The target is a Rieske domain-containing protein from Adhaeribacter.

Target sequence: MPEPTSSTPHKLFDSFLEAEKALPLGKPQKLWVAGRADAICLVRNRAGIFAVSDVCPHLGESLSKGTTNYLNEVVCPWHSYRFSLENGQECNNRTNRLKTYKIEVQPDGVYLQL

Starting binder sequence: QPRRRYVTATVLEVDKERFLYLARDENGEEYIIRKDSPNAMYMDYDTGKPYSHPSIGQRVHAKIEWDEEEGRYVAYLTVPPQ

Predicted structure:
């Protein structure tokens, strides 16, 4: 396996249309990336496409098993902890910040920076 | 037998409804591989692109581990470890 740099964006989709087909509106998806122990939770909503760690900072539950809401948040299925998809902040500041990753939508595709 | 092992196998059949995939490794051993969850995607090692369901002929990576509830080894789609 060639050694990727951590700063090299991963091209997830060849177009926004492809991303829309893979990421149903408001439904979190779980993405497994080679070489990483934890999955990435991907969400597409009216505000855009977002990537966060799939591991809830509260007790480690999979966020992609949860839901989303109209406040641009992902909702953990265990105790309904809510995290901003933009910056990872839990709504009542009770946990460490959820790790977020950059998504770039370019004319030639949709990229994830890990 | 180790509790967990990894195989690379080529997909022979796809059941999208049940999230099950028949695959064969280089030694001819066949596996019924399961998807981690209905909403999982995996970055294909060969293309670098995520897939939800592999295609017939696609090489996939699977984790085979003991399932205590079923009392047997089961295989799940995964990605290569570090």
């Amino acid at each position: 396996m060639p050694e990727p740099t951590s700063s090299t964006p991963h091209k997830l989709f060849d177009s926004f249309l492809e991303a829309e087909k893979a990421l149903p509106l408001g439904k979190p998806q779980k993405l497994w990336v080679a070489g990483r122990a934890d999955a990435i939770c991907l969400v597409r909503n009216r505000a855009g496409i977002f990537a966060v760690s799939d591991v809830c900072p509260h007790l480690g539950e999979s966020l992609s098993k949860g839901t989303t809401n109209y406040l641009n948040e992902v909702v953990c299925p265990w105790h309904s902890y809510r995290f901003s998809l933009e910056n990872g902040q839990e709504c009542n500041n009770r946990t460490n910040r959820l790790k977020t990753y950059k998504i770039e939508v370019q004319p030639d595709g949709v990229y994830l920076q890990l | 037998q180790p509790r967990r092992r990894y195989v690379t196998a080529t997909v022979l059949e796809v059941d999208k409804e049940r999230f099950l995939y028949l695959a064969r490794d280089e030694n001819g051993e066949e596996y019924i591989i399961r998807k981690d969850s209905p909403n999982a995607m995996y970055m294909d090692y060969d293309t670098g692109k995520p897939y939800s369901h592999p295609s017939i002929g696609q090489r996939v990576h699977a984790k085979i581990e003991w399932d205590e509830e079923e009392g047997r080894y089961v295989a799940y789609l995964t990605v290569p470890p570090q």

Every structure and binding effect described here is computed, and none is measured.

True or false: changing the binder's asparagine 39 to serine and valine 79 to phenylalanine makes very little difference. False; predicted binding deteriorates sharply. In the starting design, our reference, both sit in loops: Asn39 hydrogen-bonds to the target's backbone at Pro28, Lys30 and Ser64, while Val79 rests against target Trp32, Val33 and Ala34. The candidate cannot be placed reliably, and this pair alone cannot tell us which change is responsible. We keep neither.

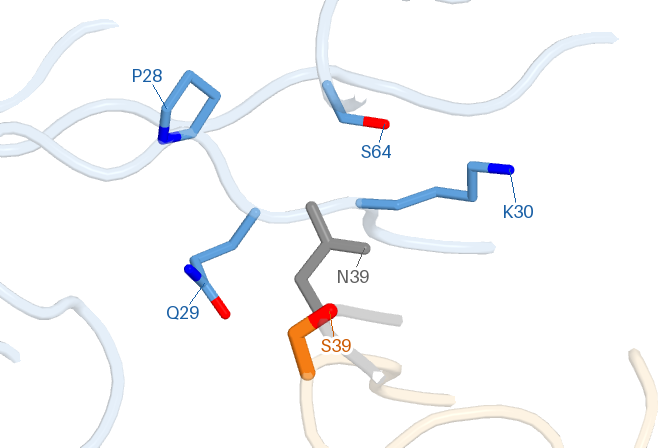
Asparagine 39 (gray) to serine (orange), with target Pro28, Gln29, Lys30 and Ser64 in blue. Here and below, any dashes link polar atoms that lie close in one sampled model; the discussion ignores those that don't recur across predictions.

Does changing tyrosine 42 to histidine make the binder hold more tightly than the reference? No, less tightly, by prediction. Either ring on strand 4 touches target Trp32, but histidine is smaller and more polar, and probably covers it less well. Binder Asp36 also loses its packing against Trp32, and binder Met43 its contact with target Leu12. Tyrosine stays.

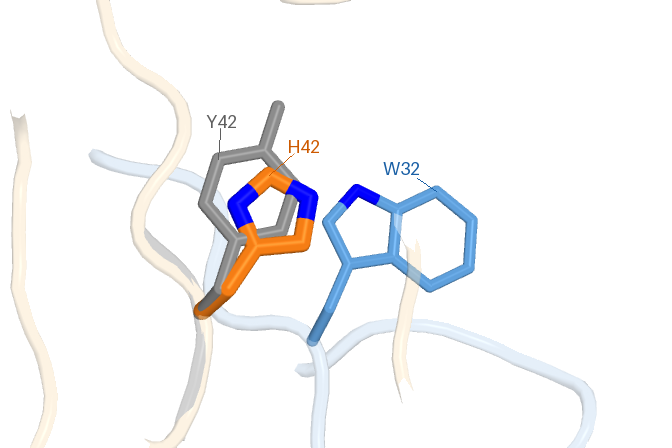
Tyrosine 42 to histidine, beside target Trp32.

If we change glutamate 13 to arginine, would you call the result a stronger or weaker binder? Stronger, as computed. Neither side chain at this strand 1 position steadily touches the target, so contacts do not explain the gain, though the charge reversal might act at a distance. This candidate becomes the reference.

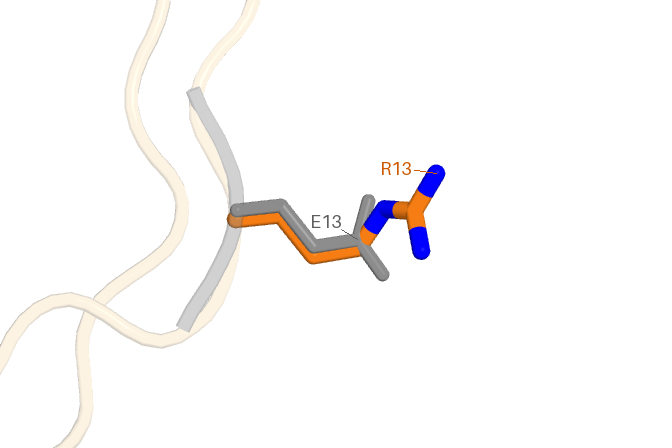
Glutamate 13 to arginine, with no target residue nearby.

Is valine 7 to isoleucine deleterious to binding? No, it is predicted to be neutral. This small enlargement on the binder's strand 1 makes no lasting target contact, and neither does the original. We keep valine.

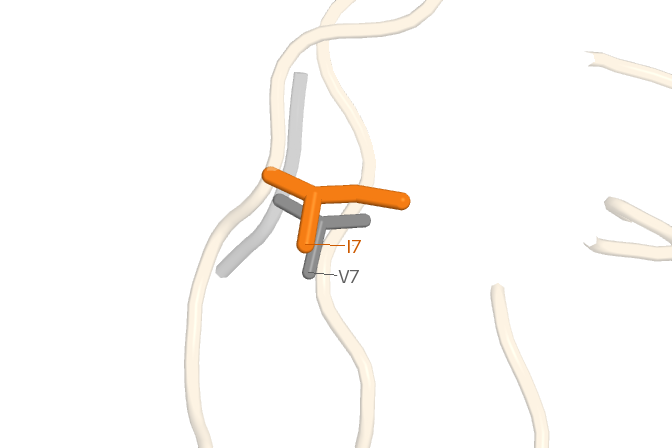
Valine 7 to isoleucine, with no target residue close enough to draw.

What verdict describes the consequence of aspartate 36 to proline with valine 79 to glutamine? Decline, and the predicted drop is large. In the reference, the binder's loop residue Asp36 forms a salt bridge with target Lys30 and a hydrogen bond with target Trp32. Proline's side chain can supply neither, while glutamine brings a polar group to Val79's hydrophobic patch. Either could hurt, but there is no trustworthy bound structure to inspect. Both are dropped.

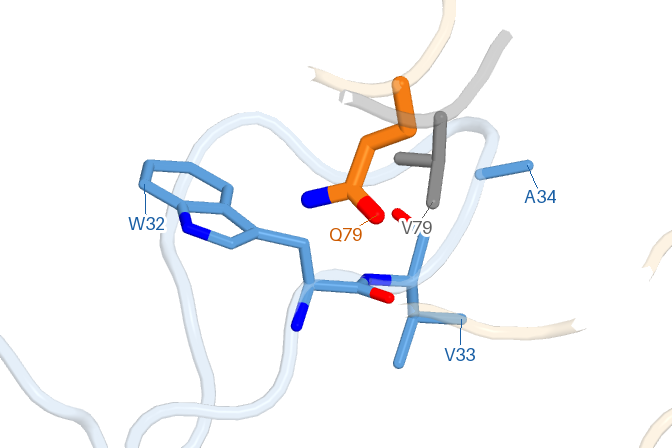
Valine 79 to glutamine, with target Trp32, Val33 and Ala34.

True or false: tyrosine 45 to isoleucine changes binding very little. True, according to the prediction. This binder loop position has no steady target contact either way. Nearby, binder Pro50 trades target Phe13 for Leu31, and binder Met43 lets go of target Leu12, apparently at little net cost. The reference stands.

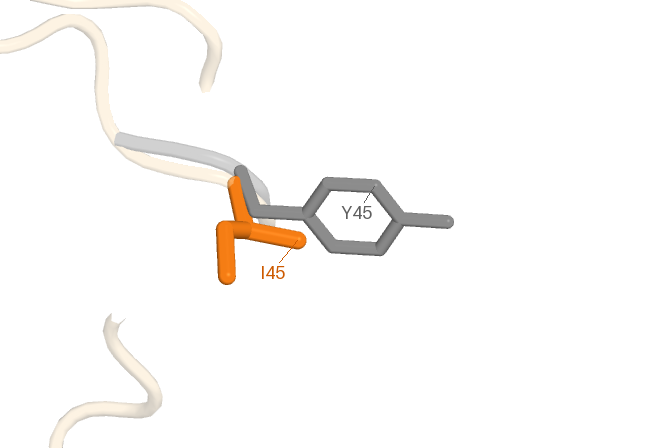
Tyrosine 45 to isoleucine, with no target residue nearby.

Does a candidate combining isoleucine 33 to leucine with tyrosine 45 to isoleucine bind more tightly than the reference? Yes, it is expected to. Neither position steadily touches the target, yet binder Met41 and Pro50 gain contact with target Leu31, while binder Met43 loses target Leu12 and its backbone hydrogen bond to Trp32. Since Ile45 alone is neutral, the gain seems to need Leu33, on strand 3, whether by itself or in partnership. Both changes enter the reference.

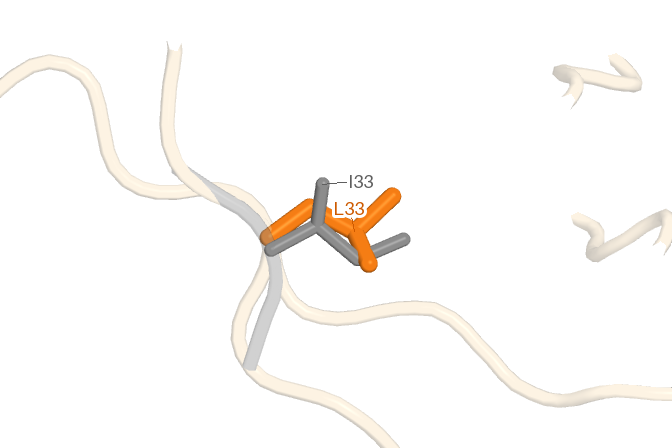
Isoleucine 33 to leucine, with no target residue in range.

With tyrosine 42 to methionine and proline 80 to phenylalanine, is the binder stronger or weaker? Weaker, as modelled. Met42 only grazes target Trp32, which also loses its hydrogen bond with binder Asp36. In the binder's final loop, Pro80 touches target Ala34 and makes a backbone hydrogen bond to Gly35, whereas Phe80 holds neither. Losing either the flat tyrosine ring or proline's rigidity could matter, and a new contact between binder Ala40 and target Lys30 evidently does not compensate. We keep neither change.

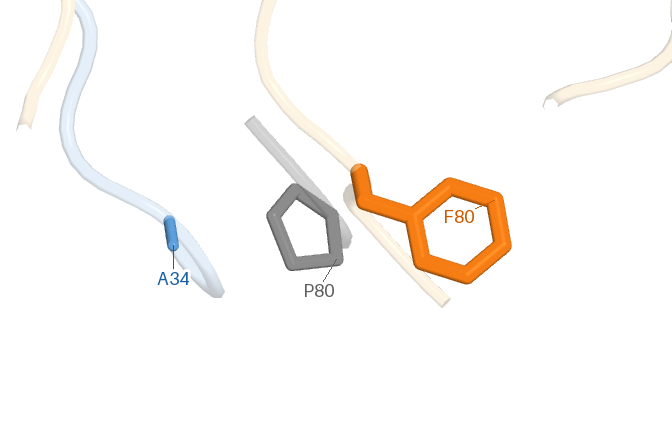
Proline 80 to phenylalanine, beside target Ala34.

Is methionine 41 to isoleucine, together with valine 79 to proline, deleterious? Yes, severely so in the prediction. The reference's Met41, on strand 4, pairs its backbone with target Lys30 and Trp32 and lies against Leu31. Branched isoleucine may fit badly there, or proline may distort the loop around position 79. With no dependable model of the complex, the cause stays open, and both are discarded.

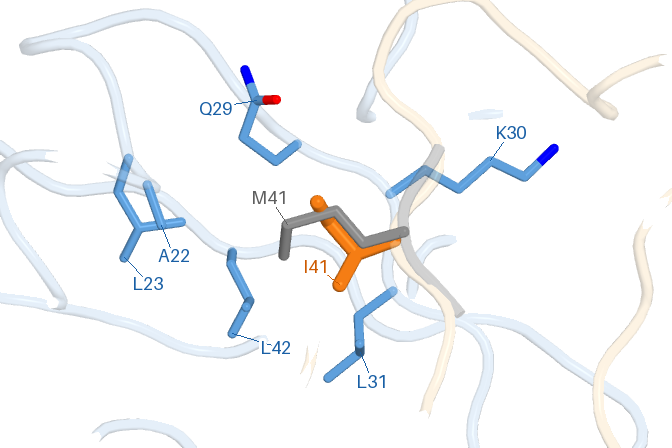
Methionine 41 to isoleucine, overlaid on the reference pose, with target residues including Gln29, Lys30 and Leu31.

Can you sum up methionine 41 to arginine plus tyrosine 42 to alanine? Decline, computed to be steep. No convincing bound arrangement emerges. Arginine would bring a charge toward the target's hydrophobic Leu31, and alanine would remove the ring that meets target Trp32, so either is a plausible culprit. The reference is unchanged.

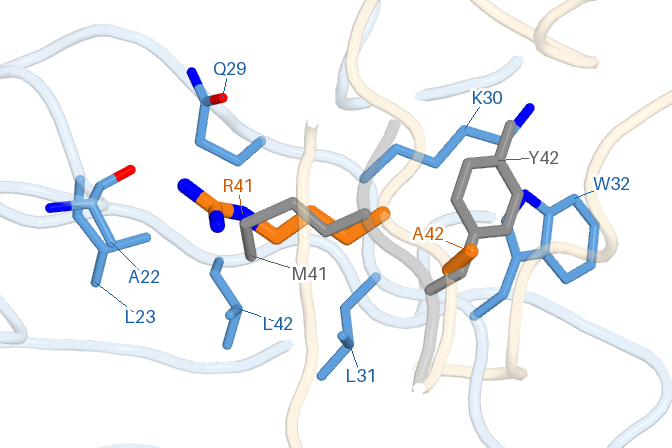
Methionine 41 to arginine and tyrosine 42 to alanine, overlaid on the reference pose, with target residues including Lys30, Leu31 and Trp32.

True or false: threonine 10 to valine with phenylalanine 19 to glutamate leaves binding much the same. False; predicted binding improves. These positions, on binder strands 1 and 2, have no steady target contact before or after. Elsewhere, binder Met43 regains its backbone hydrogen bond with target Trp32, while binder Met41 loses target Leu31. Valine generally suits strands and glutamate suits exposed surfaces, so the effect may run through the binder's fold, but we cannot credit either separately. Both are carried forward.

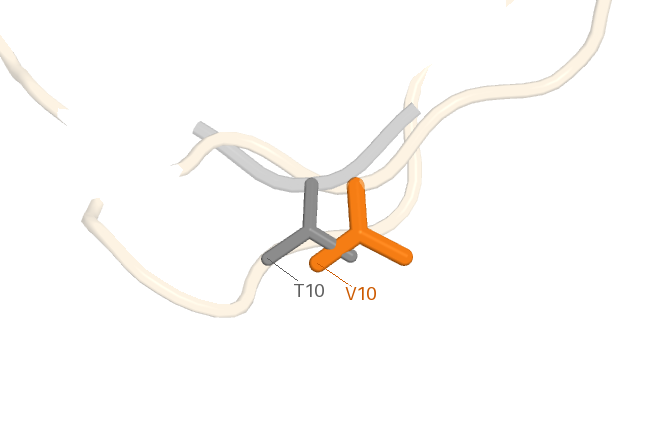
Threonine 10 to valine, with no target residue nearby.

Does aspartate 36 to isoleucine give a tighter binder than the reference? No, it is predicted to bind far less tightly. Isoleucine still leans on target Trp32, but the hydrogen bond to it and the salt bridge to target Lys30 disappear. Contact with target Leu31 also passes from binder Pro50 to Met41. Hydrophobic contact seems a poor substitute for the carboxylate's polar bonds, so aspartate stays.

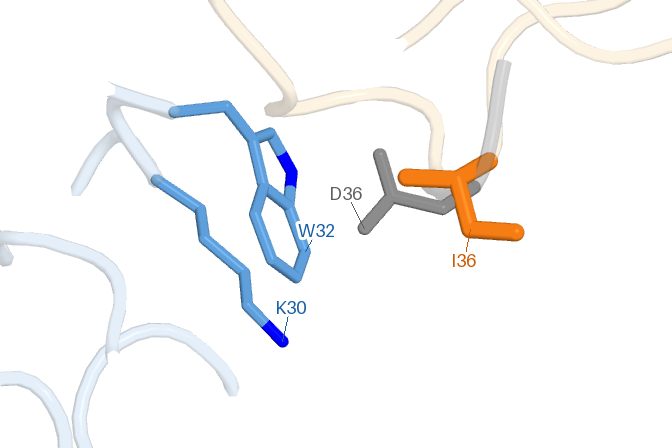
Aspartate 36 to isoleucine, with target Lys30 and Trp32.

Would lysine 49 to arginine make a stronger or weaker binder? Neither; computed binding is comparable. Arginine preserves the salt bridge from strand 5 to target Asp14, touches target Lys11 and hydrogen-bonds to its backbone. It also puts positive charge near that lysine, which may cancel the benefit. We retain Lys49.

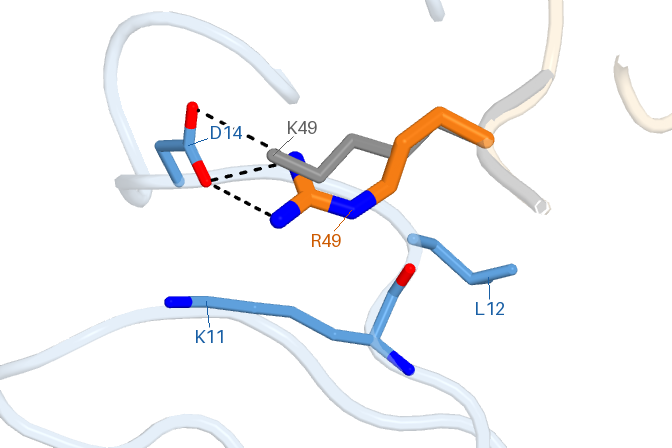
Lysine 49 to arginine, with target Lys11, Leu12 and Asp14.

Is valine 79 to phenylalanine, on its own, deleterious? Yes, the predicted loss is large. Phenylalanine touches target Trp32 and Ala34 but gives up Val33, and neighbouring binder Pro80 loses its backbone hydrogen bond to target Gly35. The bulky ring probably keeps the loop from seating. This change could account for the first candidate's decline, leaving the effect of Ser39 unknown. Valine stays.

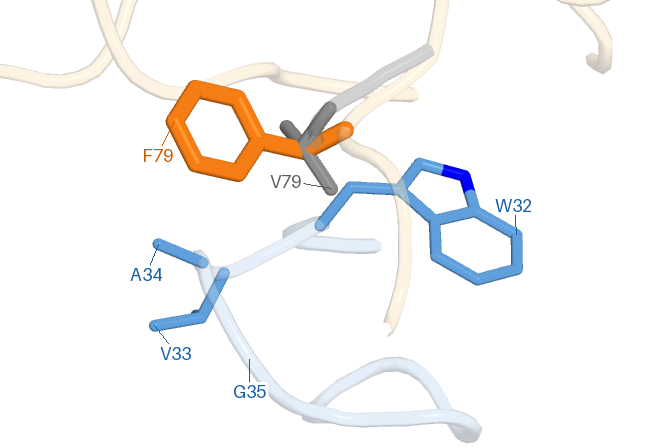
Valine 79 to phenylalanine, with target Trp32, Val33, Ala34 and Gly35.

Which word fits methionine 41 to glycine combined with methionine 43 to glutamate? Decline, a large one by computation. Both binder methionines pair backbone to backbone with the target, while Met41 touches target Gln29 and Met43 touches target His10 and Val33. Glycine may loosen the strand, and glutamate may be too polar for its surroundings, but the candidate's placement is too uncertain to tell. Neither is kept.

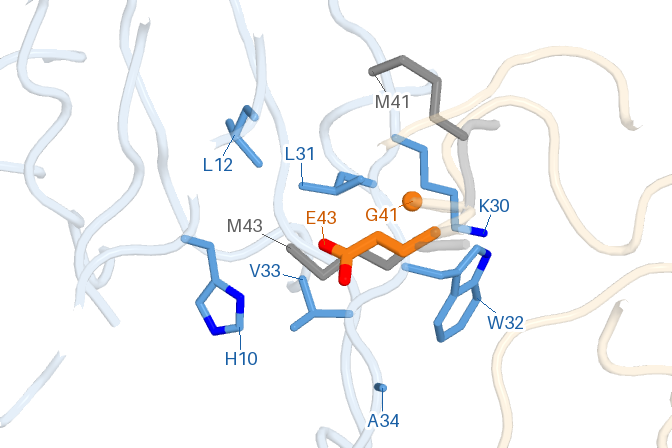
Methionine 41 to glycine and methionine 43 to glutamate, overlaid on the reference pose, with target residues including His10, Lys30, Trp32 and Val33.

True or false: aspartate 36 to glutamate with valine 79 to proline hardly affects binding. False; modelled binding deteriorates greatly. Glu36 preserves the salt bridge to target Lys30 and the hydrogen bond to Trp32. Pro79, however, loses target Val33 and Ala34. The backbone hydrogen bonds from binder Met43 and Pro80 vanish too, as does binder Pro50's contact with target Leu31. That casts suspicion on the new proline, although neither change is tested alone. Both are rejected.

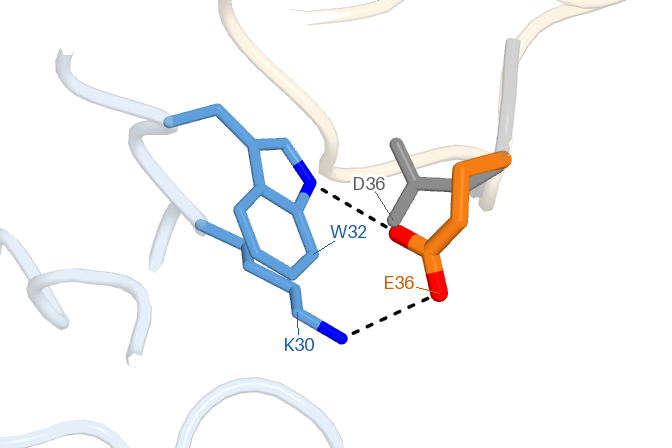
Aspartate 36 to glutamate, with target Lys30 and Trp32.

The best design therefore carries threonine 10 to valine, glutamate 13 to arginine, phenylalanine 19 to glutamate, isoleucine 33 to leucine and tyrosine 45 to isoleucine. It is predicted to bind far better than the starting design, with a confidently modelled interface.

Final binder sequence: QPRRRYVTAVVLRVDKERELYLARDENGEEYILRKDSPNAMYMDIDTGKPYSHPSIGQRVHAKIEWDEEEGRYVAYLTVPPQ

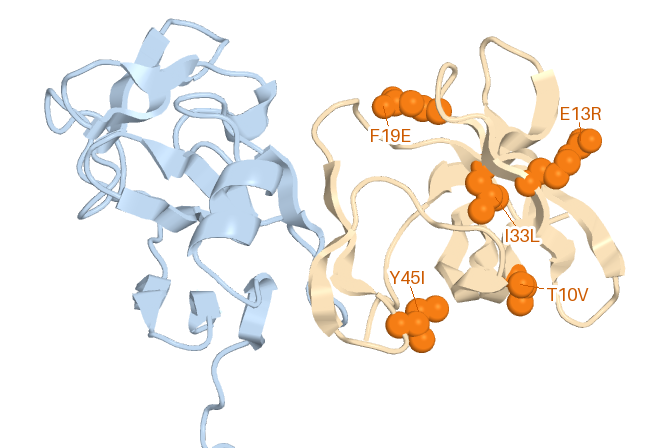
The final complex, with the target pale blue, the binder pale orange and the changed side chains as orange spheres.

So what does this target want from a binder? The predictions favor backbone pairing from binder Asn39, Met41 and Met43 to target Lys30 and Trp32. Around it, they favor aspartate at 36 for polar bonds to those same residues, tyrosine at 42 against Trp32, and compact, hydrophobic valine at 79 against target Trp32, Val33 and Ala34, with binder Pro80 bonding to target Gly35. Binder Pro50 supplies further hydrophobic contact, and either lysine or arginine at 49 can meet target Asp14.

They disfavor isoleucine at 36, histidine at 42 and a bulky ring at 79. Replacing Met41, Met43 or Pro80, or putting proline or glutamine at 79, also looks risky, though that evidence comes only from paired changes. Every predicted gain here comes from keeping the contact residues and changing positions that do not steadily touch the target.